The target is a MerR family transcriptional regulator from an unclassified Pseudanabaena, possibly a single domain of it.

Target sequence: MCTKRDLERKFGIADTTVVRTLKACGLSTRKRRYTAEEVRQFEAARQLFKAGYSVSDVQRYFSLKEVSTDVSYYLQQETD

Starting antibody Fv, numbered sequentially along its heavy (H:) and light (L:) chains: VH: QVQLQQPGAELVKPGASVKLSCKASGYTFTNYYIHWVKQRPGHGLEWIGEIDPKKGKINYNEKIQKKATLTADKSSSTAFMQLSSLTSEDSAVYYCARSGILDGFDVWGAGTTVTVSS VL: DILLTQSPAILSVSPGERVSFSCRASQSVYRSLHWYQQRTNGSPRLLIKYANTLASGIPSRFSGSGSGTDFTLSINSVESEDIANYYCQQSSSSTYTFGSGTKLEIK

A model of the two together, with the target as the first chain:
């Protein structure tokens, strides 16, 4: 179980970024603690943002039921 | 064969409504968004909206006067767009298209040509 | 809405030449920009997704580059079958928008 402050420390991000990430993956921003599964969803969203996906992309990713928290397939980028 | 099937043409009178169909085949219908796109001659492509067929969640283009109502029928794997209060400006080709997980519109229907004439 | 400006409106090139299409966004769309080809009387066809990823079944002569606001679609050796209109499209916001298009003509 992780608090929002634990997520700030773990990912090296501001509290406002934690809240935006929670919203993007469809998690409540009012919980005091988050489960290991919720933290995996949060991490997946962070990885997608770092790869250059938009908030809209991430929101749509998590809205489709049965998507994986393993996003490694989507992190690979072609170079010229 | 992944396909989206659309009827080719609809002729309608001003002020009437029309319901356009988009029948999906060759894939799991509920795993993809369905989008609707309008193309008038000389105006390019205009996104109308999207529907999540599993949950029924809909997003419309808020900058356009709402003419469209999007629905989906999971049992027939068919998405629908109803256009109401038709005018000559609604004469266009209307495409449906799907998008998957972090993907573009990878499959398109052939489009339905709607002609509004008095 | 995010405005996508495509320039020029018409590109005229000879077979075998390299051609580049420009798409500029009114604000950052990150990498959430896609390219479509539409031949006369045809449906749009996805060419490039997420700025630089070639769509399934698209010839390798097509490529994409850019991020943020400035994007390019390139064909490294134009063929006659490439005569079409080309559109960019963003998925960065909840309201998707398309560019005005660039028509490719072959001399």
């Amino acid at each position: 179980m992780c608090t929002k402050r634990d997520l700030e420390r773990k990912f090296g991000i501001a509290d406002t970024t934690v809240v935006r990430t929670l919203k993007a993956c469809g998690l409540s921003t009012r919980k005091r603690r988050y489960t290991a599964e919720e933290v995996r969803q949060f991490e997946a969203a962070r990885q997608l943002f770092k790869a250059g996906y938009s908030v809209s992309d991430v929101q749509r990713y998590f809205s489709l039921k049965e998507v994986s928290t393993d996003v490694s397939y989507y992190l690979q980028q072609e170079t010229d | 064969q992944v396909q989206l099937q659309q009827p080719g043409a609809e002729l309608v009178k001003p002020g009437a409504s029309v319901k356009l169909s988009c029948k999906a085949s060759g894939y799991t219908f509920t795993n993809y968004y369905i989008h609707w796109v309008k193309q008038r001659p000389g105006h390019g492509l205009e996104w109308i909206g999207e529907i999540d067929p599993k949950k029924g969640k809909i997003n419309y283009n808020e900058k356009i006067q709402k003419k469209a109502t999007l629905t989906a029928d999971k049992s027939s794997s068919t998405a629908f767009m109803q256009l109401s209060s038709l005018t000559s400006e609604d004469s266009a080709v209307y495409y449906c298209a799907r998008s998957g997980i972090l993907d573009g519109f990878d499959v398109w229907g052939a489009g339905t040509t709607v002609t509004v004439s008095s | 809405d995010i405005l996508l400006t495509q320039s020029p409106a018409i590109l005229s090139v000879s077979p075998g030449e390299r051609v580049s299409f420009s798409c500029r966004a009114s604000q950052s769309v990150y990498r959430s920009l896609h390219w479509y080809q539409q031949r006369t009387n045809g449906s749009p066809r996805l060419l490039i997704k997420y700025a630089n990823t070639l769509a399934s079944g698209i010839p390798s002569r097509f490529s994409g580059s850019g991020s943020g606001t400035d994007f390019t679609l390139s064909i490294n050796s134009v063929e006659s079958e490439d005569i079409a209109n080309y559109y960019c499209q963003q998925s960065s916001s909840s309201t998707y928008t398309f560019g005005s298009g660039t028509k490719l003509e072959i001399k």

All structures and effects here came from computational prediction, and none was confirmed by experiment.

Trial 1 combined H:I101F, L:N52D and L:Y96V. In the starting design, the first parent, H:Ile101 in CDR-H3 lay against the target's Tyr61, Val67 and Tyr74 (target residues carry no prefix). L:Asn52 grazed Gln77 and Glu78, and L:Tyr96 in CDR-L3 packed against and hydrogen-bonded to Arg60. The set was predicted to reduce affinity. The variant could not be placed reliably on the target, and no single substitution could be blamed.

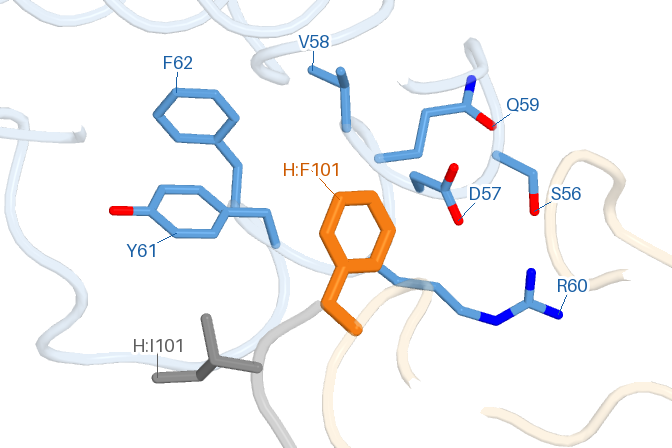
H:I101F laid onto the parent's pose near Asp57, Arg60 and Tyr61, with the old side chain gray, the new one orange and target residues blue. The close-ups each come from a single predicted structure, whose polar contacts are dashed; the text counts only contacts that most of the models share.

Trial 2 made L:Y50L in CDR-L2, where the tyrosine rested against Tyr53 and Asp57 and hydrogen-bonded to the latter. Affinity was expected to decrease. No dependable pose emerged, but leucine lacks both the ring and the hydroxyl, which probably mattered beside an aromatic and an acidic residue.

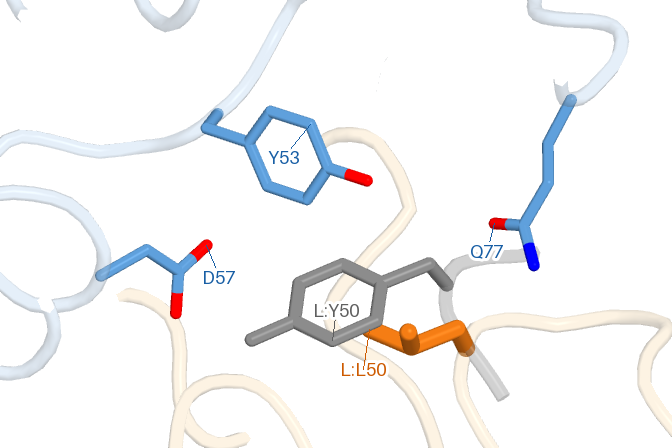
L:Y50L with Tyr53, Asp57 and Gln77.

Trial 3 paired two CDR1 substitutions, H:Y33L and L:Y30Q. H:Tyr33 packed against Arg60 and Leu64 and hydrogen-bonded to Ser63, while L:Tyr30 leaned on Ser54. Per the model, binding moved upward, and the variant became the parent. H:Leu33 kept the packing without the hydrogen bond, L:Gln30 only brushed Gly52 and Ser54, and H:Lys54 gained contact with Glu66. Leucine plausibly suited Leu64 and the aliphatic stem of Arg60, though neither substitution was tested alone.

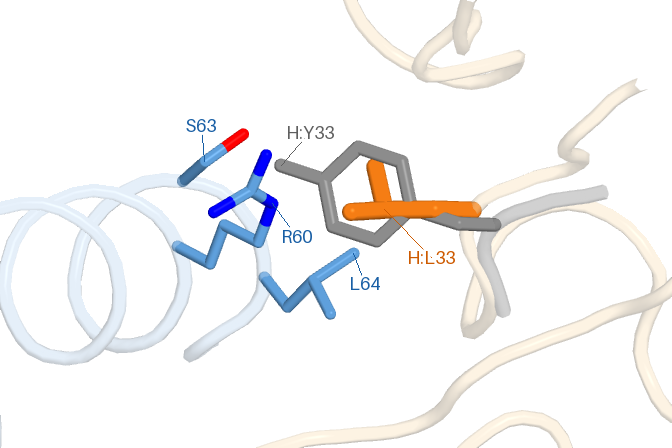
H:Y33L with Arg60, Ser63 and Leu64.

Trial 4 introduced H:L102Q and L:Y96V. H:Leu102 in CDR-H3 nestled among Leu48, Tyr53, Asp57, Tyr61 and Tyr74, and L:Tyr96 held Arg60. Predicted association was strongly disfavored relative to the parent, and the pose was uncertain. A polar amide likely fitted that largely hydrophobic patch poorly, but valine's shorter reach toward Arg60 may also have contributed.

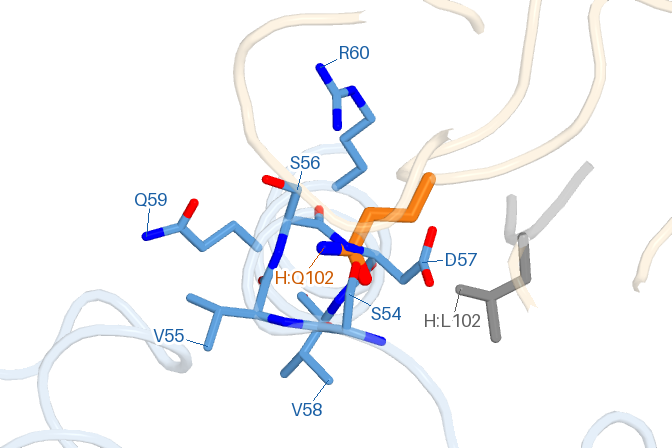
H:L102Q laid onto the parent's pose, with Ser54 through Arg60.

Trial 5 brought together H:I101P, L:R31I and L:S92A. H:Ile101 by then touched Tyr61, Leu64 and Tyr74. L:Arg31 made a backbone-to-backbone hydrogen bond with Gly52, and the backbone of L:Ser92 bonded to Ser54 and Ser56. The combination was modelled as affinity-enhancing and became the parent. H:Pro101 lay against Tyr61, Leu64 and Lys65, L:Ile31 against Gly52 and Tyr53, and L:Ala92 barely reached the serines. The H:Lys54 contact and a backbone bond from L:Ser94 to Ser56 disappeared. Better nonpolar fit or a stiffer CDR-H3 may have outweighed these losses, but the credit belonged to the set.

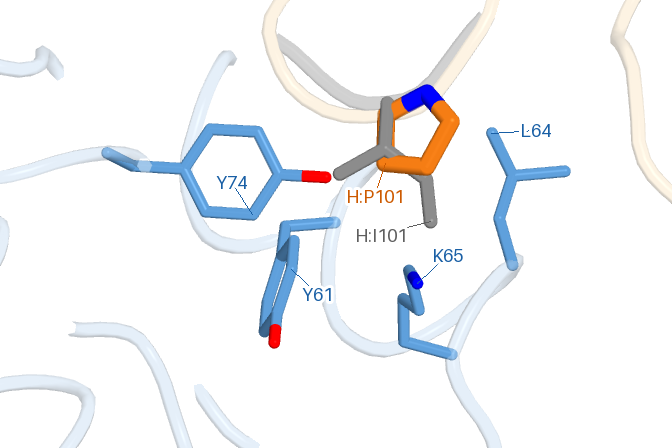
H:I101P with Tyr61, Leu64, Lys65 and Tyr74.

Trial 6 tested L:S32A, at a CDR-L1 serine that hydrogen-bonded to Asp57. Predicted affinity fell. Alanine only skimmed Ser54 and Asp57, suggesting that the hydroxyl had been a useful partner for the carboxylate.

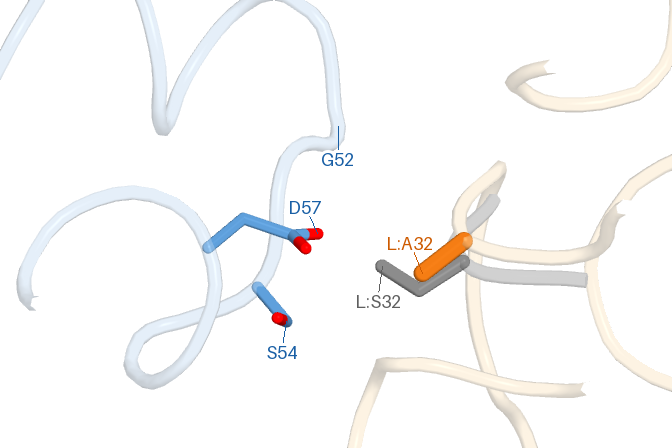
L:S32A with Gly52, Ser54 and Asp57.

Trial 7 made H:N31Q in CDR-H1, where asparagine only grazed Leu64. Modelled binding moved neither up nor down, and the parent was kept. Glutamine made the same faint contact, as might be expected of a conservative change at the rim.

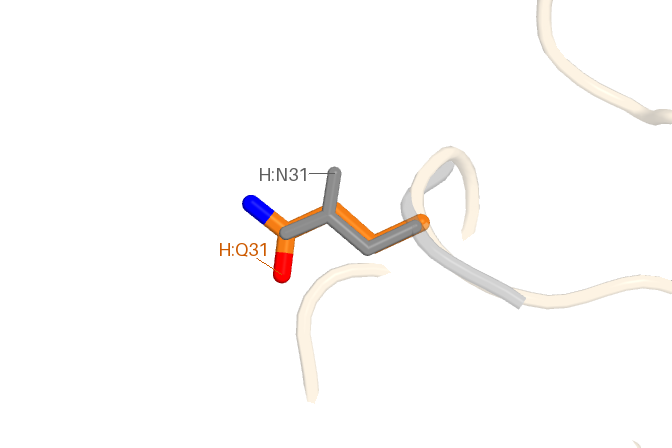
H:N31Q, with no target residue close enough to be drawn.

Trial 8 made H:D52N in CDR-H2, where aspartate hydrogen-bonded to Ser63. Predicted association was favored over the parent, which this variant replaced. Asparagine kept that bond and added one to the backbone of Ser63, while H:Lys55 settled against the same residue. The likely reason was that an amide can donate hydrogen bonds as well as accept them, whereas a carboxylate only accepts.

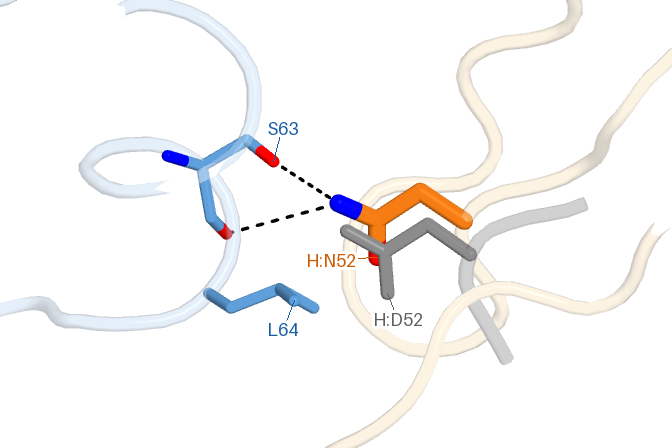
H:D52N with Ser63 and Leu64.

Trial 9 tested L:Y96M, replacing the tyrosine that packed against and hydrogen-bonded to Arg60. The change was computed to be affinity-neutral, so tyrosine stayed. Methionine kept the packing but lost the bond. Nearby, the backbone of L:Ser91 gained a bond to Arg60, and L:Ala92 and L:Ser94 replaced L:Ser93 as backbone partners of Ser56. The hydroxyl thus seemed dispensable when a long side chain remained and the loop adjusted.

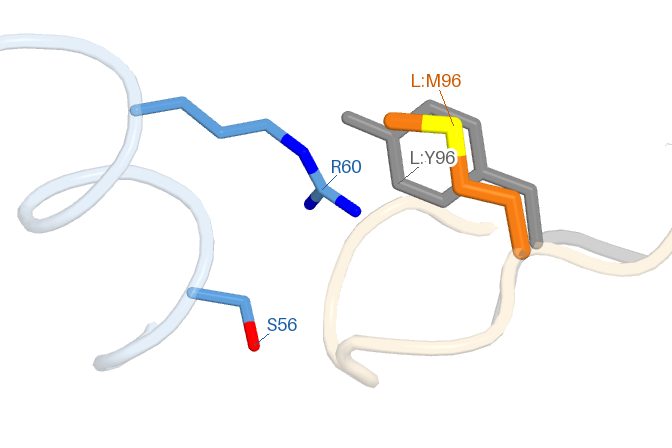
L:Y96M with Ser56 and Arg60.

Trial 10 paired L:T53Y with L:S91T. L:Thr53 in CDR-L2 barely reached Gln77, whereas L:Ser91 in CDR-L3 hydrogen-bonded to Asp57 and, through its backbone, to Ser54 and Ser56. Affinity was expected to drop sharply. The new tyrosine packed against Gln77, but L:Thr91 kept only the Asp57 bond. H:Glu50 also lost its packing and salt bridge with Arg60, and H:Asn52 lost a bond to Ser63, suggesting a disturbance that spread to the heavy chain.

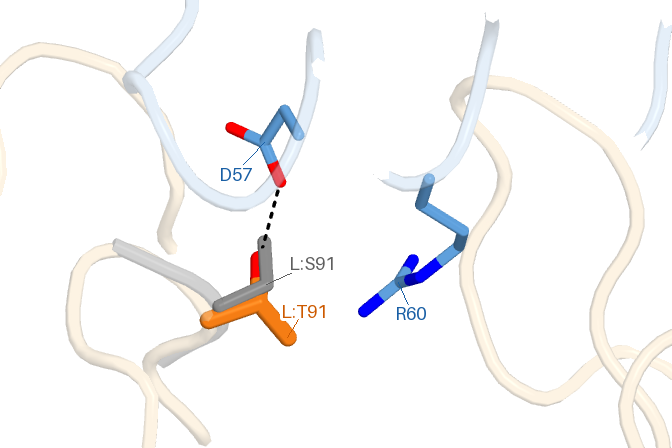
L:S91T with Asp57 and Arg60.

Trial 11 made L:Y50N, at the tyrosine that engaged Tyr53 and Asp57. Per the model, binding moved far downward. Asparagine scarcely touched Tyr53 and missed Asp57. L:Gln30 lost contact with Gly52, and backbone bonds in CDR-L3 were reshuffled. With both leucine and asparagine faring poorly, the position appeared to need tyrosine's combination of ring, reach and hydroxyl.

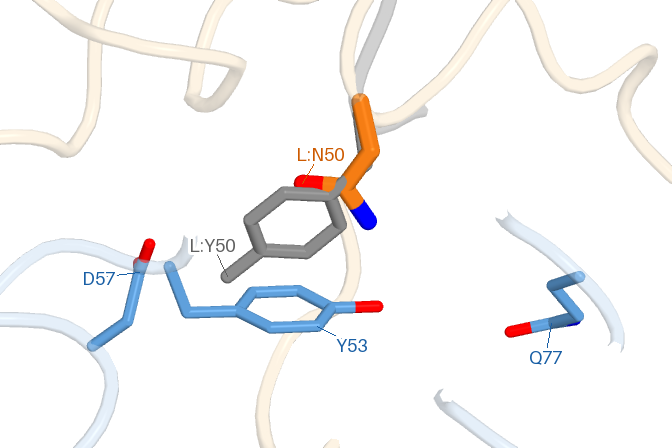
L:Y50N with Tyr53, Asp57 and Gln77.

Trial 12 tested L:S91T alone, at the serine linked to Ser54, Ser56 and Asp57. Predicted association was disfavored relative to the parent. Only the Asp57 bond survived at this position, and the H:Glu50 and H:Asn52 losses of trial 10 recurred. Threonine's extra methyl group probably crowded a tight site. The larger drop in trial 10 implied that L:T53Y had added a cost there, which its contacts did not explain.

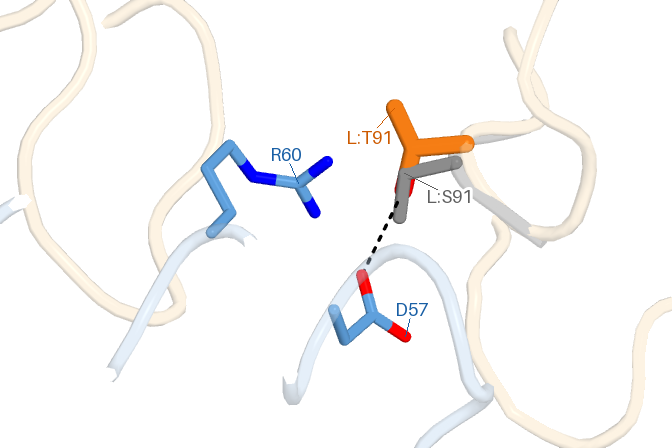
L:S91T with Asp57 and Arg60.

Trial 13 combined H:Y32K, L:Q30S and L:S91H. H:Tyr32 brushed Leu64, L:Gln30 rested on Gly52, and L:Ser91 bonded to Ser54, Ser56 and Asp57. The set was predicted to reduce affinity greatly. H:Lys32 remained marginal, and L:Ser30 bonded to the backbone of Gly52. L:His91 kept the Ser54 and Asp57 bonds but lost Ser56, which gained a bond from the L:Ser94 backbone, and L:Ile31 slipped off Tyr53. Crowding at position 91 was again plausible, though not isolated.

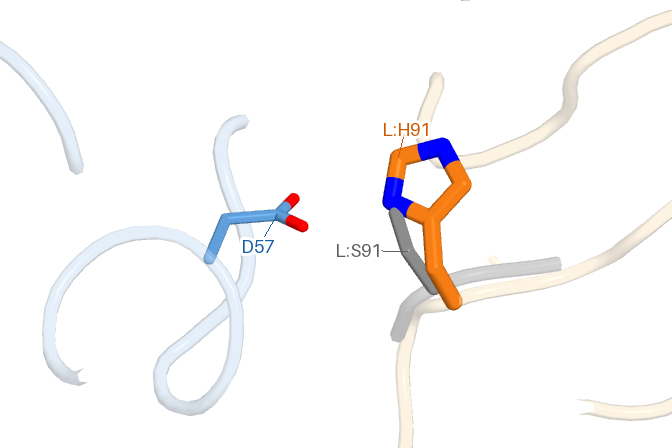
L:S91H with Asp57.

Trial 14 paired L:S91T with L:S94D. L:Ser91 had its usual bonds to Ser54, Ser56 and Asp57, and the backbone of L:Ser94 bonded to Arg60. Affinity was expected to decrease. L:Asp94 and the L:Ala92 backbone bonded to Ser56, and the H:Glu50 salt bridge survived. However, L:Thr91 again kept only Asp57, and H:Asn52 lost a Ser63 bond, so the new bonds apparently did not make up for threonine.

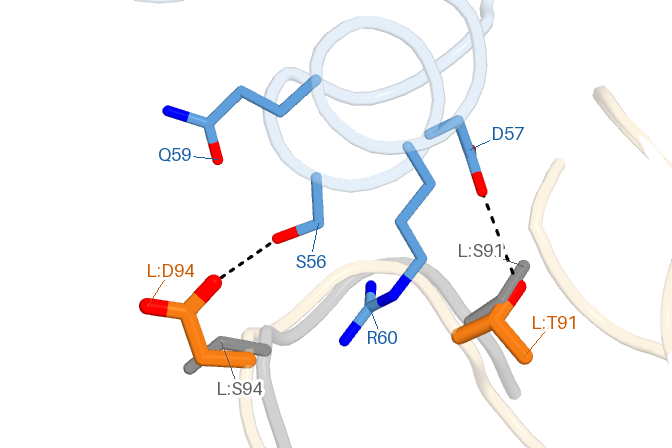
L:S91T and L:S94D with Ser56, Asp57, Gln59 and Arg60.

Trial 15 introduced H:N52L, H:L102Y and L:Y96D, at residues that respectively bonded to Ser63, filled the patch around Tyr61 and held Arg60. Modelled binding moved steeply downward, and no trustworthy pose was found. Lost hydrogen bonds, an oversized ring in the patch and reduced packing against Arg60 could each have contributed.

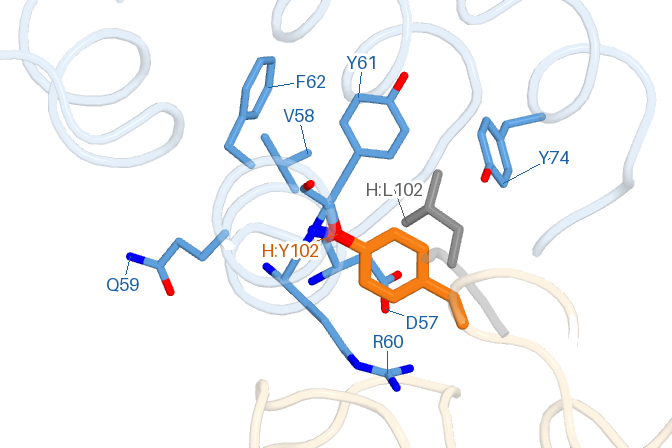
H:L102Y with Asp57 through Phe62, and Tyr74.

Trial 16 paired the reversion H:N52D with L:I31K. H:Asn52 hydrogen-bonded to Ser63, including its backbone, and L:Ile31 lay against Gly52 and Tyr53. Predicted association was disfavored relative to the parent. L:Lys31 kept the packing and added a bond to the backbone of Ala51, but H:Asp52 barely reached Ser63, and H:Lys55 lost contact with it. In light of trial 8, the reversion was the likelier cause.

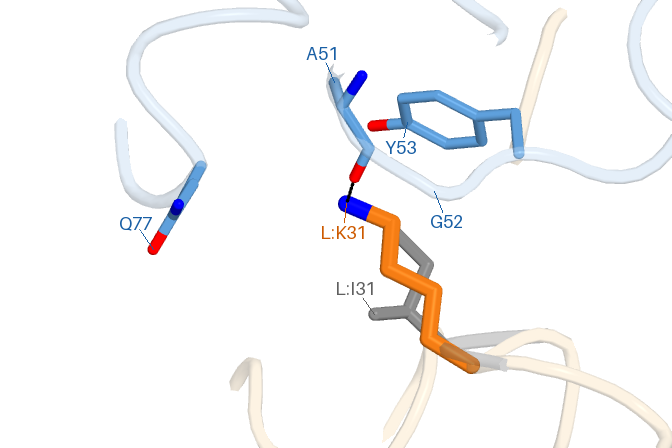
L:I31K with Ala51, Gly52, Tyr53 and Gln77.

The best design overall came from trial 8 and carried H:Y33L, H:D52N, H:I101P, L:Y30Q, L:R31I and L:S92A. It was predicted to bind far better than the starting design, with moderate confidence in the modelled interface.

Final sequence: VH: QVQLQQPGAELVKPGASVKLSCKASGYTFTNYLIHWVKQRPGHGLEWIGEINPKKGKINYNEKIQKKATLTADKSSSTAFMQLSSLTSEDSAVYYCARSGPLDGFDVWGAGTTVTVSS VL: DILLTQSPAILSVSPGERVSFSCRASQSVQISLHWYQQRTNGSPRLLIKYANTLASGIPSRFSGSGSGTDFTLSINSVESEDIANYYCQQSASSTYTFGSGTKLEIK

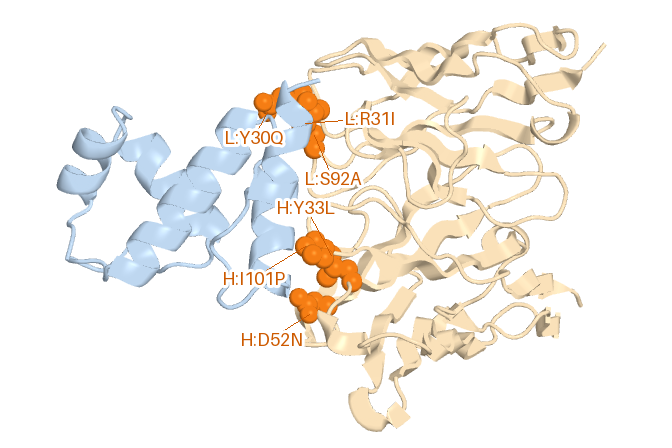
The final complex, with the target pale blue, the binder pale orange and side chains that differ from the start as orange spheres.

For this target, the predictions favored a nonpolar center bordered by well-matched polar partners. Leucine at H:102 filled the patch formed by Leu48, Tyr53, Tyr61 and Tyr74. Compact nonpolar residues at H:33, H:101 and L:31 covered neighboring surface, although they were only tested alongside other substitutions. Asp57 was best served by hydroxyls from tyrosine at L:50 and serines at L:32 and L:91, and Ser63 by a neutral amide at H:52. Arg60 took a salt bridge from H:Glu50 and packing from tyrosine or methionine at L:96, while Glu66 paired with H:Lys54.

The predictions argued against anything larger than serine at L:91, removing the hydroxyls around Asp57, and aspartate at H:52. Less certainly, since the evidence came from combinations, they disfavored glutamine or tyrosine at H:102 and short side chains at L:96.